The target is a PaaI family thioesterase from Evtepia sp., and the binder is a nanobody of 118 residues. The site spans several target strands, with nearby loops and a helix near the N-terminus. Acidic and basic side chains there surround a patch of nonpolar and aromatic ones.

Target sequence: MNDNEMMRRVAAGIQNQSFGKLLGLQVEEAEEGRVVISCQKRDDLLQQTGLLHGGVTGALCEAAAGYAGLTVLPEGSSVIGVEYKINFLRAITTDKAYAVAKVIKRGKQLLVMDVEAFNEGSDKVAAKMIFTGTPTQG

Starting nanobody: QVQLQESGGGLVQPGGSLRLSCIASGRTSSIKYMGWFRQVPGKERTFVSGIYLYDGRTYYVNSVKGRFTISRDRAKNTVYLQMNSLKPEDTAVYYCAAREGFPKYDYWGQGTQVTVSS

The two are predicted to dock like this:
Amino acid sequence: MNDNEMMRRVAAGIQNQSFGKLLGLQVEEAEEGRVVISCQKRDDLLQQTGLLHGGVTGALCEAAAGYAGLTVLPEGSSVIGVEYKINFLRAITTDKAYAVAKVIKRGKQLLVMDVEAFNEGSDKVAAKMIFTGTPTQG
Amino acid sequence: QVQLQESGGGLVQPGGSLRLSCIASGRTSSIKYMGWFRQVPGKERTFVSGIYLYDGRTYYVNSVKGRFTISRDRAKNTVYLQMNSLKPEDTAVYYCAAREGFPKYDYWGQGTQVTVSS
């Protein structure tokens, strides 16, 4: 499957999920084992000082991890989250936030994804997540 | 390897226009995204605008929305930045950048000076 087909698959998955639509998630890049998902800031996604709420950053990273997992599984599969840990390293201050998720372990029973969040136009890590999930057949 | 060459900078009065060009050469097939950054002396480079080469999706920093337009000519491996309604605060060295995959920009041009002053 080429990158264009993977992009369409991930984008369709986001649009078929109510929470992804609620947050306004968009796929920016997708390939086997790697996705980039973005979230546009809106007033209802901010914390009290006007920065993107950390919970939204967490949801962005978790979604990116799940879709990265789907890119290494057969069509029709799902990824069920087992656990994750996130560290917030820098504030998200730009109008758009990005999460890059990569599959770092492709086990039969467990998938592990490395996820980093970024401000738009920066390569300095704003948040770091390790996500563990389990594949299911749909 | 990929080389990027900018052109089109210069001196212009406030309210004026300039069009920057960036020509990519070398092994350009791996490039997914090209964009423009700008740098004022003593400060870090900051993102201005970018474009995904496959589907043409464009992105802009808020301070330039409505004034700047990024576009591409795939046949010429060239990306353009049309800068209209220029303000003194747009004065900077403008760099073309390209990346094979988010978030790191793998390739940078030499920069072209844009000066907006009376």

All structures and binding effects here are computed, and none has been tested by experiment. Numbering runs sequentially along each chain, without an antibody scheme. Each step modifies the incumbent, the best design so far, and is compared with it.

## Step 1: p.Tyr59Leu

How does p.Tyr59Leu, in CDR2, fare against the incumbent?

Result: It is predicted to fare worse. Binder Tyr59 hydrogen-bonds to target Glu28 and rests against Glu28 and Lys96. Leucine has neither the ring nor the hydroxyl, which may matter in this setting, but the variant yields no reliable pose to inspect.

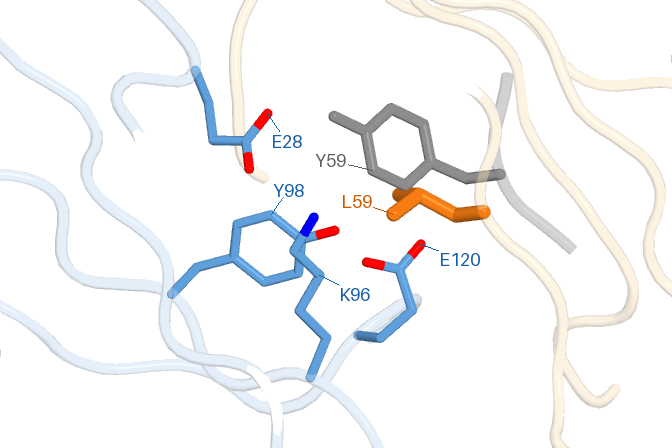
The p.Tyr59Leu substitution near target Glu28, Lys96, Tyr98 and Glu120, with the old side chain gray, the new one orange and target residues blue. Each close-up shows one of several predicted models, with close polar atoms joined by dashes; only those that persist from model to model count as bonds in the text.

## Step 2: p.Tyr52Ala

Does p.Tyr52Ala, also in CDR2, enhance binding?

Result: No, it reduces predicted binding. Binder Tyr52 lies against target Glu28 and Glu29 and hydrogen-bonds to the latter. Alanine is too small to cover these residues and has no side-chain donor, plausibly explaining why the model cannot place the variant with confidence.

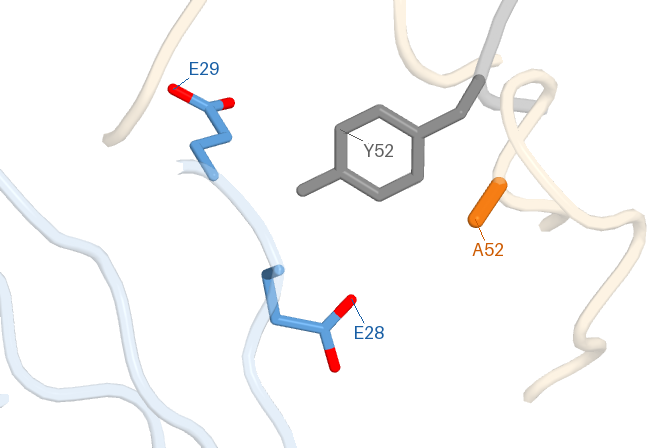
The p.Tyr52Ala substitution beside target Glu28 and Glu29.

## Step 3: p.Tyr59Lys, p.Gly101Tyr and p.Pro103Leu

With p.Tyr59Lys in CDR2, plus p.Gly101Tyr and p.Pro103Leu in CDR3, does the binder become less sticky?

Result: Yes, much less sticky in the prediction. The variant gives up the tyrosine bonded to target Glu28, adds bulk where glycine grazes target Glu29 and Arg34, and removes a proline resting on target Phe118 and Asp123. Its pose is uncertain, and no single substitution can be blamed.

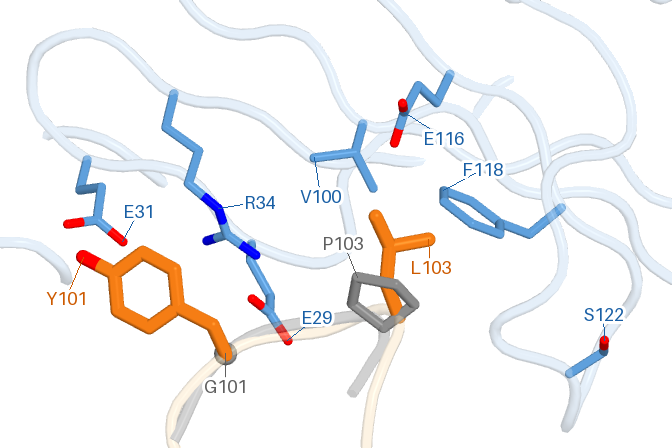
The p.Gly101Tyr and p.Pro103Leu substitutions laid onto the earlier design's pose, near target Glu29, Glu31, Arg34 and Phe118.

## Step 4: p.Tyr54Ile

How does p.Tyr54Ile, in CDR2, compare with the incumbent?

Result: It fares far worse in the model. Binder Tyr54 leans on Asn4 in the target's N-terminal helix and hydrogen-bonds to it. Isoleucine is shorter, branched and nonpolar, so it probably suits that amide poorly. No dependable pose emerges.

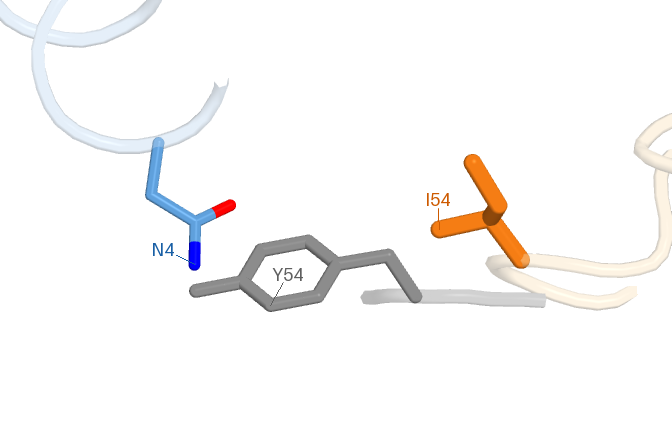
The p.Tyr54Ile substitution beside target Asn4.

## Step 5: p.Lys104Leu

Does p.Lys104Leu, in CDR3, strengthen binding?

Result: No, computed binding falls sharply. Binder Lys104 only brushes target Asp123, yet with leucine the complex has no well-defined arrangement. So light a contact does not explain so large a loss.

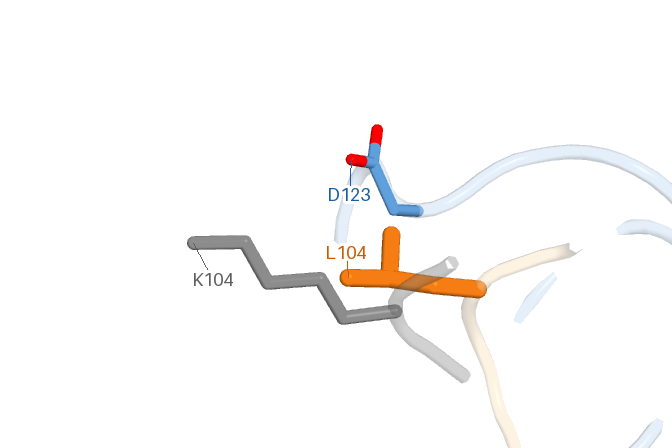
The p.Lys104Leu substitution near target Asp123.

## Step 6: p.Phe102Tyr

With p.Phe102Tyr, in CDR3, does the binder become less sticky?

Result: Yes, it is expected to be far less sticky. Binder Phe102 nestles against target Val36, Tyr98, Val100 and Phe118, while its backbone hydrogen-bonds to target Glu29 and Arg34. Tyrosine adds only a hydroxyl, but the variant cannot be placed reliably. This largely nonpolar patch may lack room or a partner for that group.

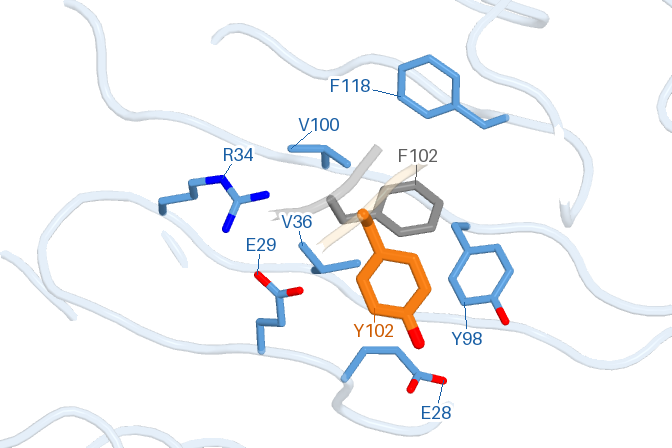
The p.Phe102Tyr substitution among target Val36, Tyr98, Val100 and Phe118.

## Step 7: p.Pro103Gly

How does p.Pro103Gly, in CDR3, fare?

Result: It is predicted to fare much worse, with an unresolved pose. Binder Pro103 sits against target Phe118 and Asp123, and its ring restricts the backbone. Glycine removes both the contact surface and the restraint, perhaps unsettling the neighboring Phe102.

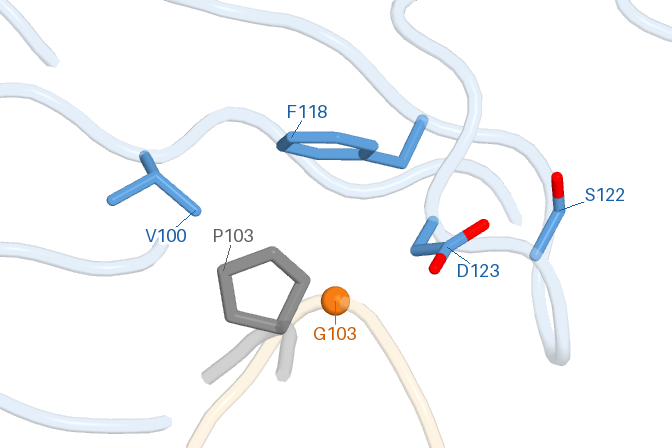
The p.Pro103Gly substitution near target Val100, Phe118, Ser122 and Asp123.

## Step 8: p.Gly101Lys

Does p.Gly101Lys, in CDR3, enhance binding?

Result: Yes, it greatly enhances predicted binding. Where glycine scarcely meets target Glu29 and Arg34, lysine lies along Arg34 and forms a salt bridge with target Glu31. A long, flexible chain with a positive tip seems well suited to reaching past the arginine to the acid.

Elsewhere, binder Tyr52 gains a hydrogen bond to target Glu28, and binder Lys32 no longer sits close to the like-charged target Arg34. This variant becomes the incumbent.

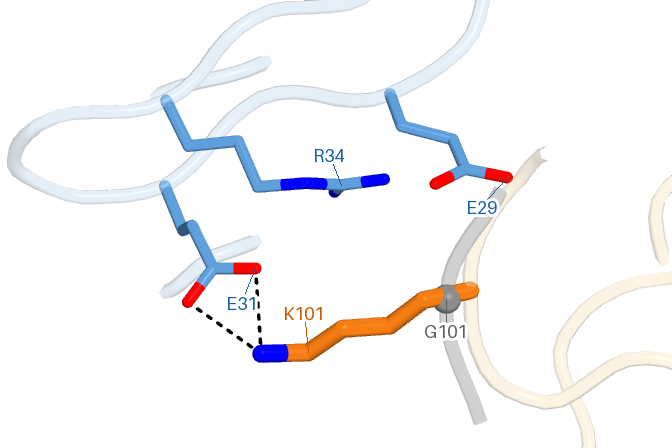
The p.Gly101Lys substitution near target Glu29, Glu31 and Arg34.

## Step 9: p.Tyr59Leu alongside Lys101

With p.Tyr59Leu in the new incumbent's CDR2, does the binder become less sticky?

Result: Yes, far less sticky by the model's estimate. Binder Tyr59 now rests on target Lys96 and Glu120, and leucine keeps only the Lys96 contact. Binder Tyr52 also loses its packing against target Glu29. In this background, the smaller side chain may loosen the fit of CDR2 more widely.

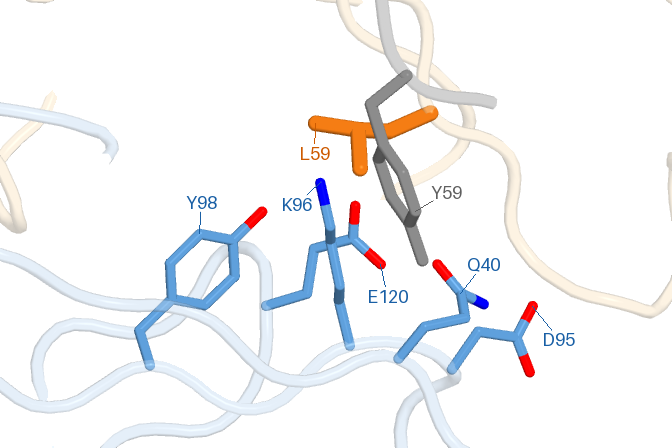
The p.Tyr59Leu substitution near target Asp95, Lys96, Tyr98 and Glu120.

## Step 10: p.Arg99Asn, p.Phe102Val and p.Tyr105Ala

How do p.Arg99Asn, p.Phe102Val and p.Tyr105Ala, all in CDR3, fare together?

Result: They fare far worse in the prediction, leaving no trustworthy pose. Asparagine cannot reproduce the salt bridge from binder Arg99 to target Glu29, and valine offers the nonpolar patch much less surface than Phe102. Binder Tyr105 only skims target Glu120 and Gly121. The individual costs cannot be separated.

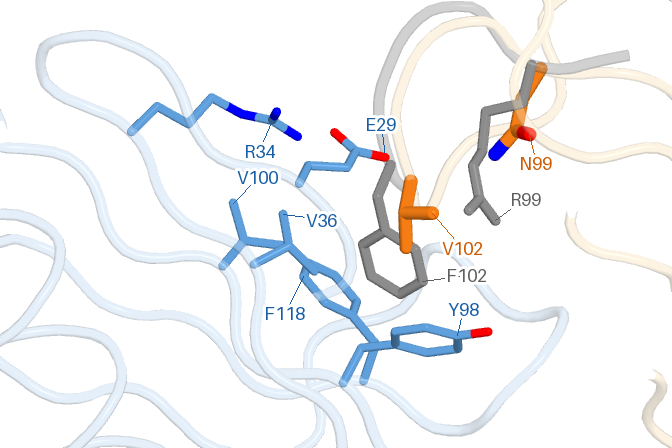
The p.Phe102Val and p.Arg99Asn substitutions near target Glu29, Arg34, Val36, Tyr98 and Phe118.

## Step 11: p.Met34Val, p.Asp55Asn and p.Tyr59Leu

Does p.Met34Val in CDR1, combined with p.Asp55Asn and p.Tyr59Leu in CDR2, enhance binding?

Result: Yes, modeled binding improves. Binder positions 34 and 55 make no lasting target contact before or after. Leu59 exchanges the tyrosine's packing for glancing contacts with target Glu28, Lys96, Tyr98 and Glu120. Binder Tyr52 loses its hydrogen bond to target Glu28, while binder Arg57 loses its bonds to the backbone of target Val27 and Glu28 and approaches the like-charged Lys96.

These contacts do not explain the gain. Leucine alone is unfavorable, so its companions evidently matter, though neither is tested separately. All three substitutions are carried forward.

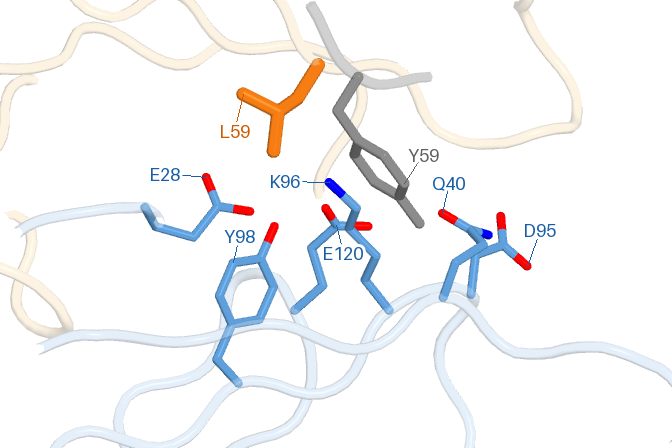
The p.Tyr59Leu substitution near target Glu28, Lys96, Tyr98 and Glu120.

## Step 12: p.Arg57Tyr

With p.Arg57Tyr, in CDR2, does the binder become less sticky?

Result: Yes, predicted stickiness drops steeply. Despite lying near target Lys96, binder Arg57 hydrogen-bonds to target Gln26 and forms a salt bridge with Glu28. Neutral tyrosine cannot supply that charge pairing, a likely reason the variant finds no convincing pose.

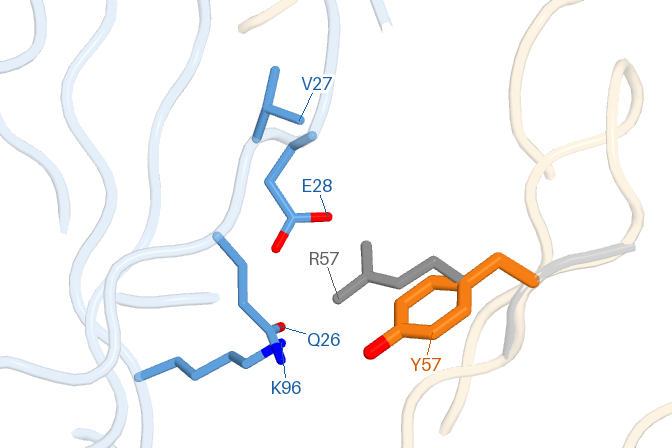
The p.Arg57Tyr substitution laid onto the earlier design's pose, near target Gln26, Val27, Glu28 and Lys96.

## Step 13: p.Phe102Leu

How does p.Phe102Leu, in CDR3, compare with the incumbent?

Result: It is computed to fare much worse, and its placement is uncertain. Leucine stays nonpolar but lacks the flat ring that meets target Val36, Tyr98, Val100 and Phe118. Together with the tyrosine result, this suggests the patch selects for shape as well as hydrophobicity.

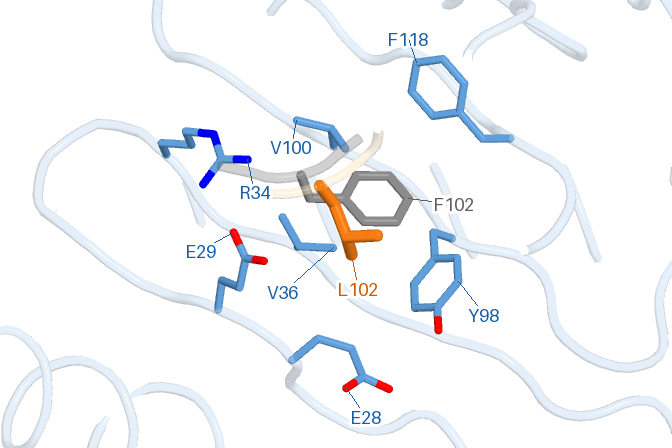
The p.Phe102Leu substitution among target Val36, Tyr98, Val100 and Phe118.

## Step 14: p.Tyr33Phe

Does p.Tyr33Phe, in CDR1, enhance binding?

Result: Yes, it enhances predicted binding. Neither ring at binder position 33 makes sustained contact with the target. However, binder Tyr52 now hydrogen-bonds to both the side chain and backbone of target Glu28, so removing the hydroxyl may help indirectly by letting CDR2 settle differently. This variant is the new incumbent.

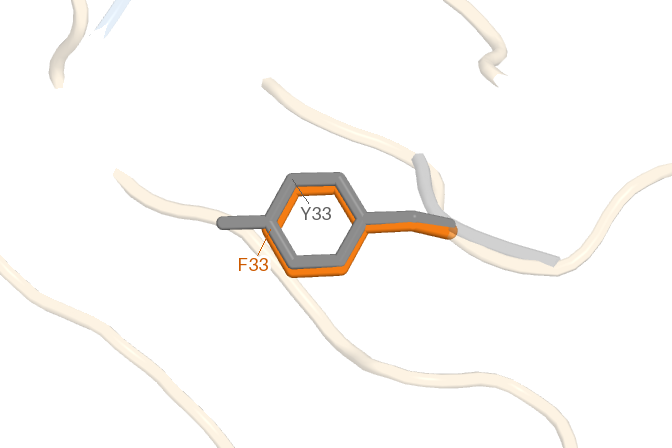
The p.Tyr33Phe substitution, with no target residue close enough to be drawn.

## Step 15: p.Tyr52Asp

With p.Tyr52Asp, in CDR2, does the binder become less sticky?

Result: Yes, much less sticky in the model. Tyrosine's hydrogen bonds to target Glu28 and its packing against Glu28 and Glu29 give way to a negative charge beside Glu28. Binder Arg99 also loses its salt bridge to target Glu29, and binder Asn62 its packing against target Asp95. Repulsion probably compounds the loss of the ring, already costly with alanine.

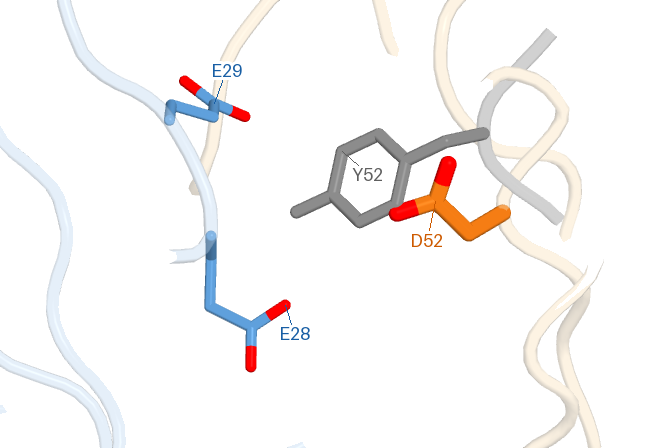
The p.Tyr52Asp substitution beside target Glu28 and Glu29.

## Step 16: p.Lys104Glu

How does p.Lys104Glu, in CDR3, fare?

Result: It is predicted to fare worse. Glutamate puts a negative charge near target Asp123, which lysine only brushes, and binder Tyr52 loses its bond to the backbone of target Glu28. Repulsion may contribute, but it cannot be the whole story, since neutral leucine is also unfavorable here.

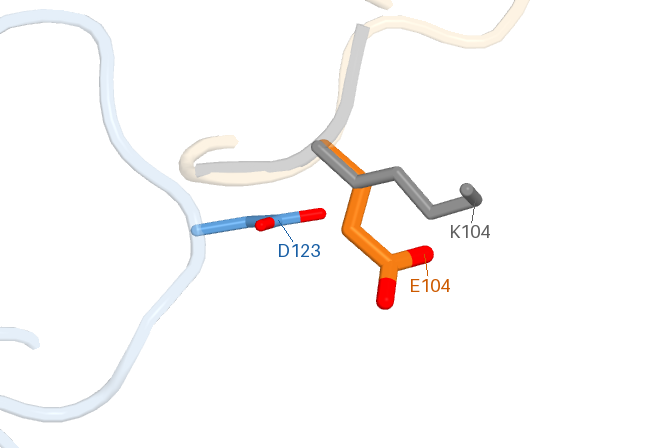
The p.Lys104Glu substitution near target Asp123.

## Step 17: p.Leu59Asp

Does p.Leu59Asp, in CDR2, enhance binding?

Result: No, predicted binding is about the same, and the incumbent stays. Leucine lightly touches target Glu28, Lys96 and Tyr98. Aspartate forms a salt bridge with Lys96 but sits near the acidic Glu28 and Glu120, and binder Tyr52 loses its packing against target Glu29. The gains and losses may roughly cancel.

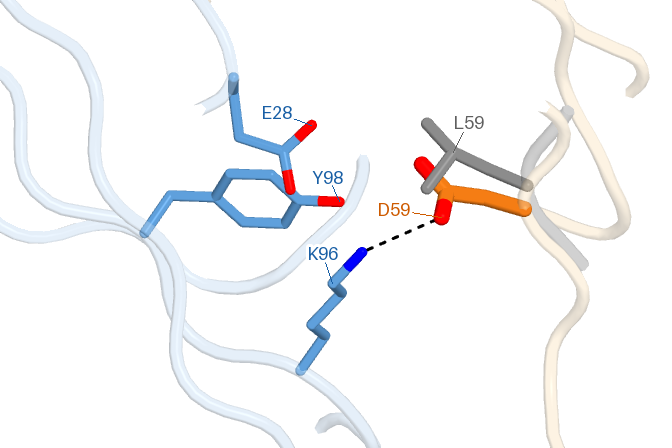
The p.Leu59Asp substitution near target Glu28, Lys96 and Tyr98.

## The final design

The best design is the one from step 14, carrying p.Tyr33Phe, p.Met34Val, p.Asp55Asn, p.Tyr59Leu and p.Gly101Lys. It is predicted to bind far better than the starting nanobody, with a confidently modeled interface.

Final nanobody: QVQLQESGGGLVQPGGSLRLSCIASGRTSSIKFVGWFRQVPGKERTFVSGIYLYNGRTLYVNSVKGRFTISRDRAKNTVYLQMNSLKPEDTAVYYCAAREKFPKYDYWGQGTQVTVSS

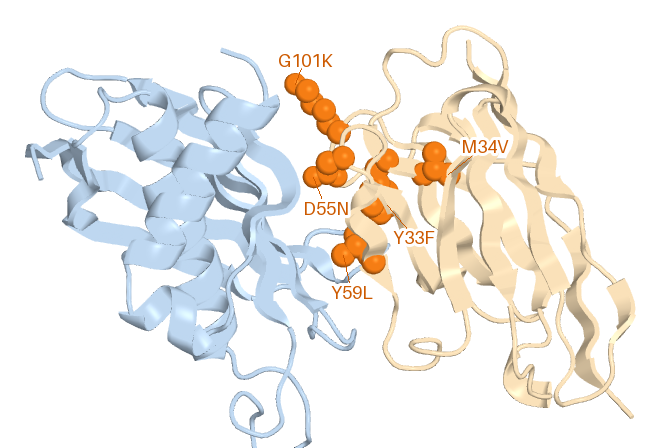
The whole final complex, with the target pale blue, the binder pale orange and side chains that differ from the start shown as orange spheres.

## What this target wants

The predictions favor phenylalanine at binder position 102, against target Val36, Tyr98, Val100 and Phe118, with Pro103 beside it. They also favor long, positive side chains facing the target's glutamates: Lys101 for Glu31, Arg57 for Glu28 and, though never tested alone, Arg99 for Glu29. Tyrosine suits binder position 52, where it covers target Glu28 and Glu29 and donates a hydrogen bond, and position 54, against target Asn4.

In the final model, binder Lys32 pairs with target Asp3. The framework contributes too, with Glu44 pairing with target Lys124, and Phe37, Phe47 and Asn62 meeting target Gly121, Glu120 and Asp95, respectively. None of these positions is varied.

The predictions argue against a hydroxyl or an aliphatic replacement at binder position 102, glycine at 103, a small or acidic residue at 52, and replacing Lys104 despite its light contact. Position 59 depends on context, with leucine favored only alongside Val34 and Asn55. Phenylalanine is preferred to tyrosine at 33, a reminder that residues outside the contact surface can shift predicted binding.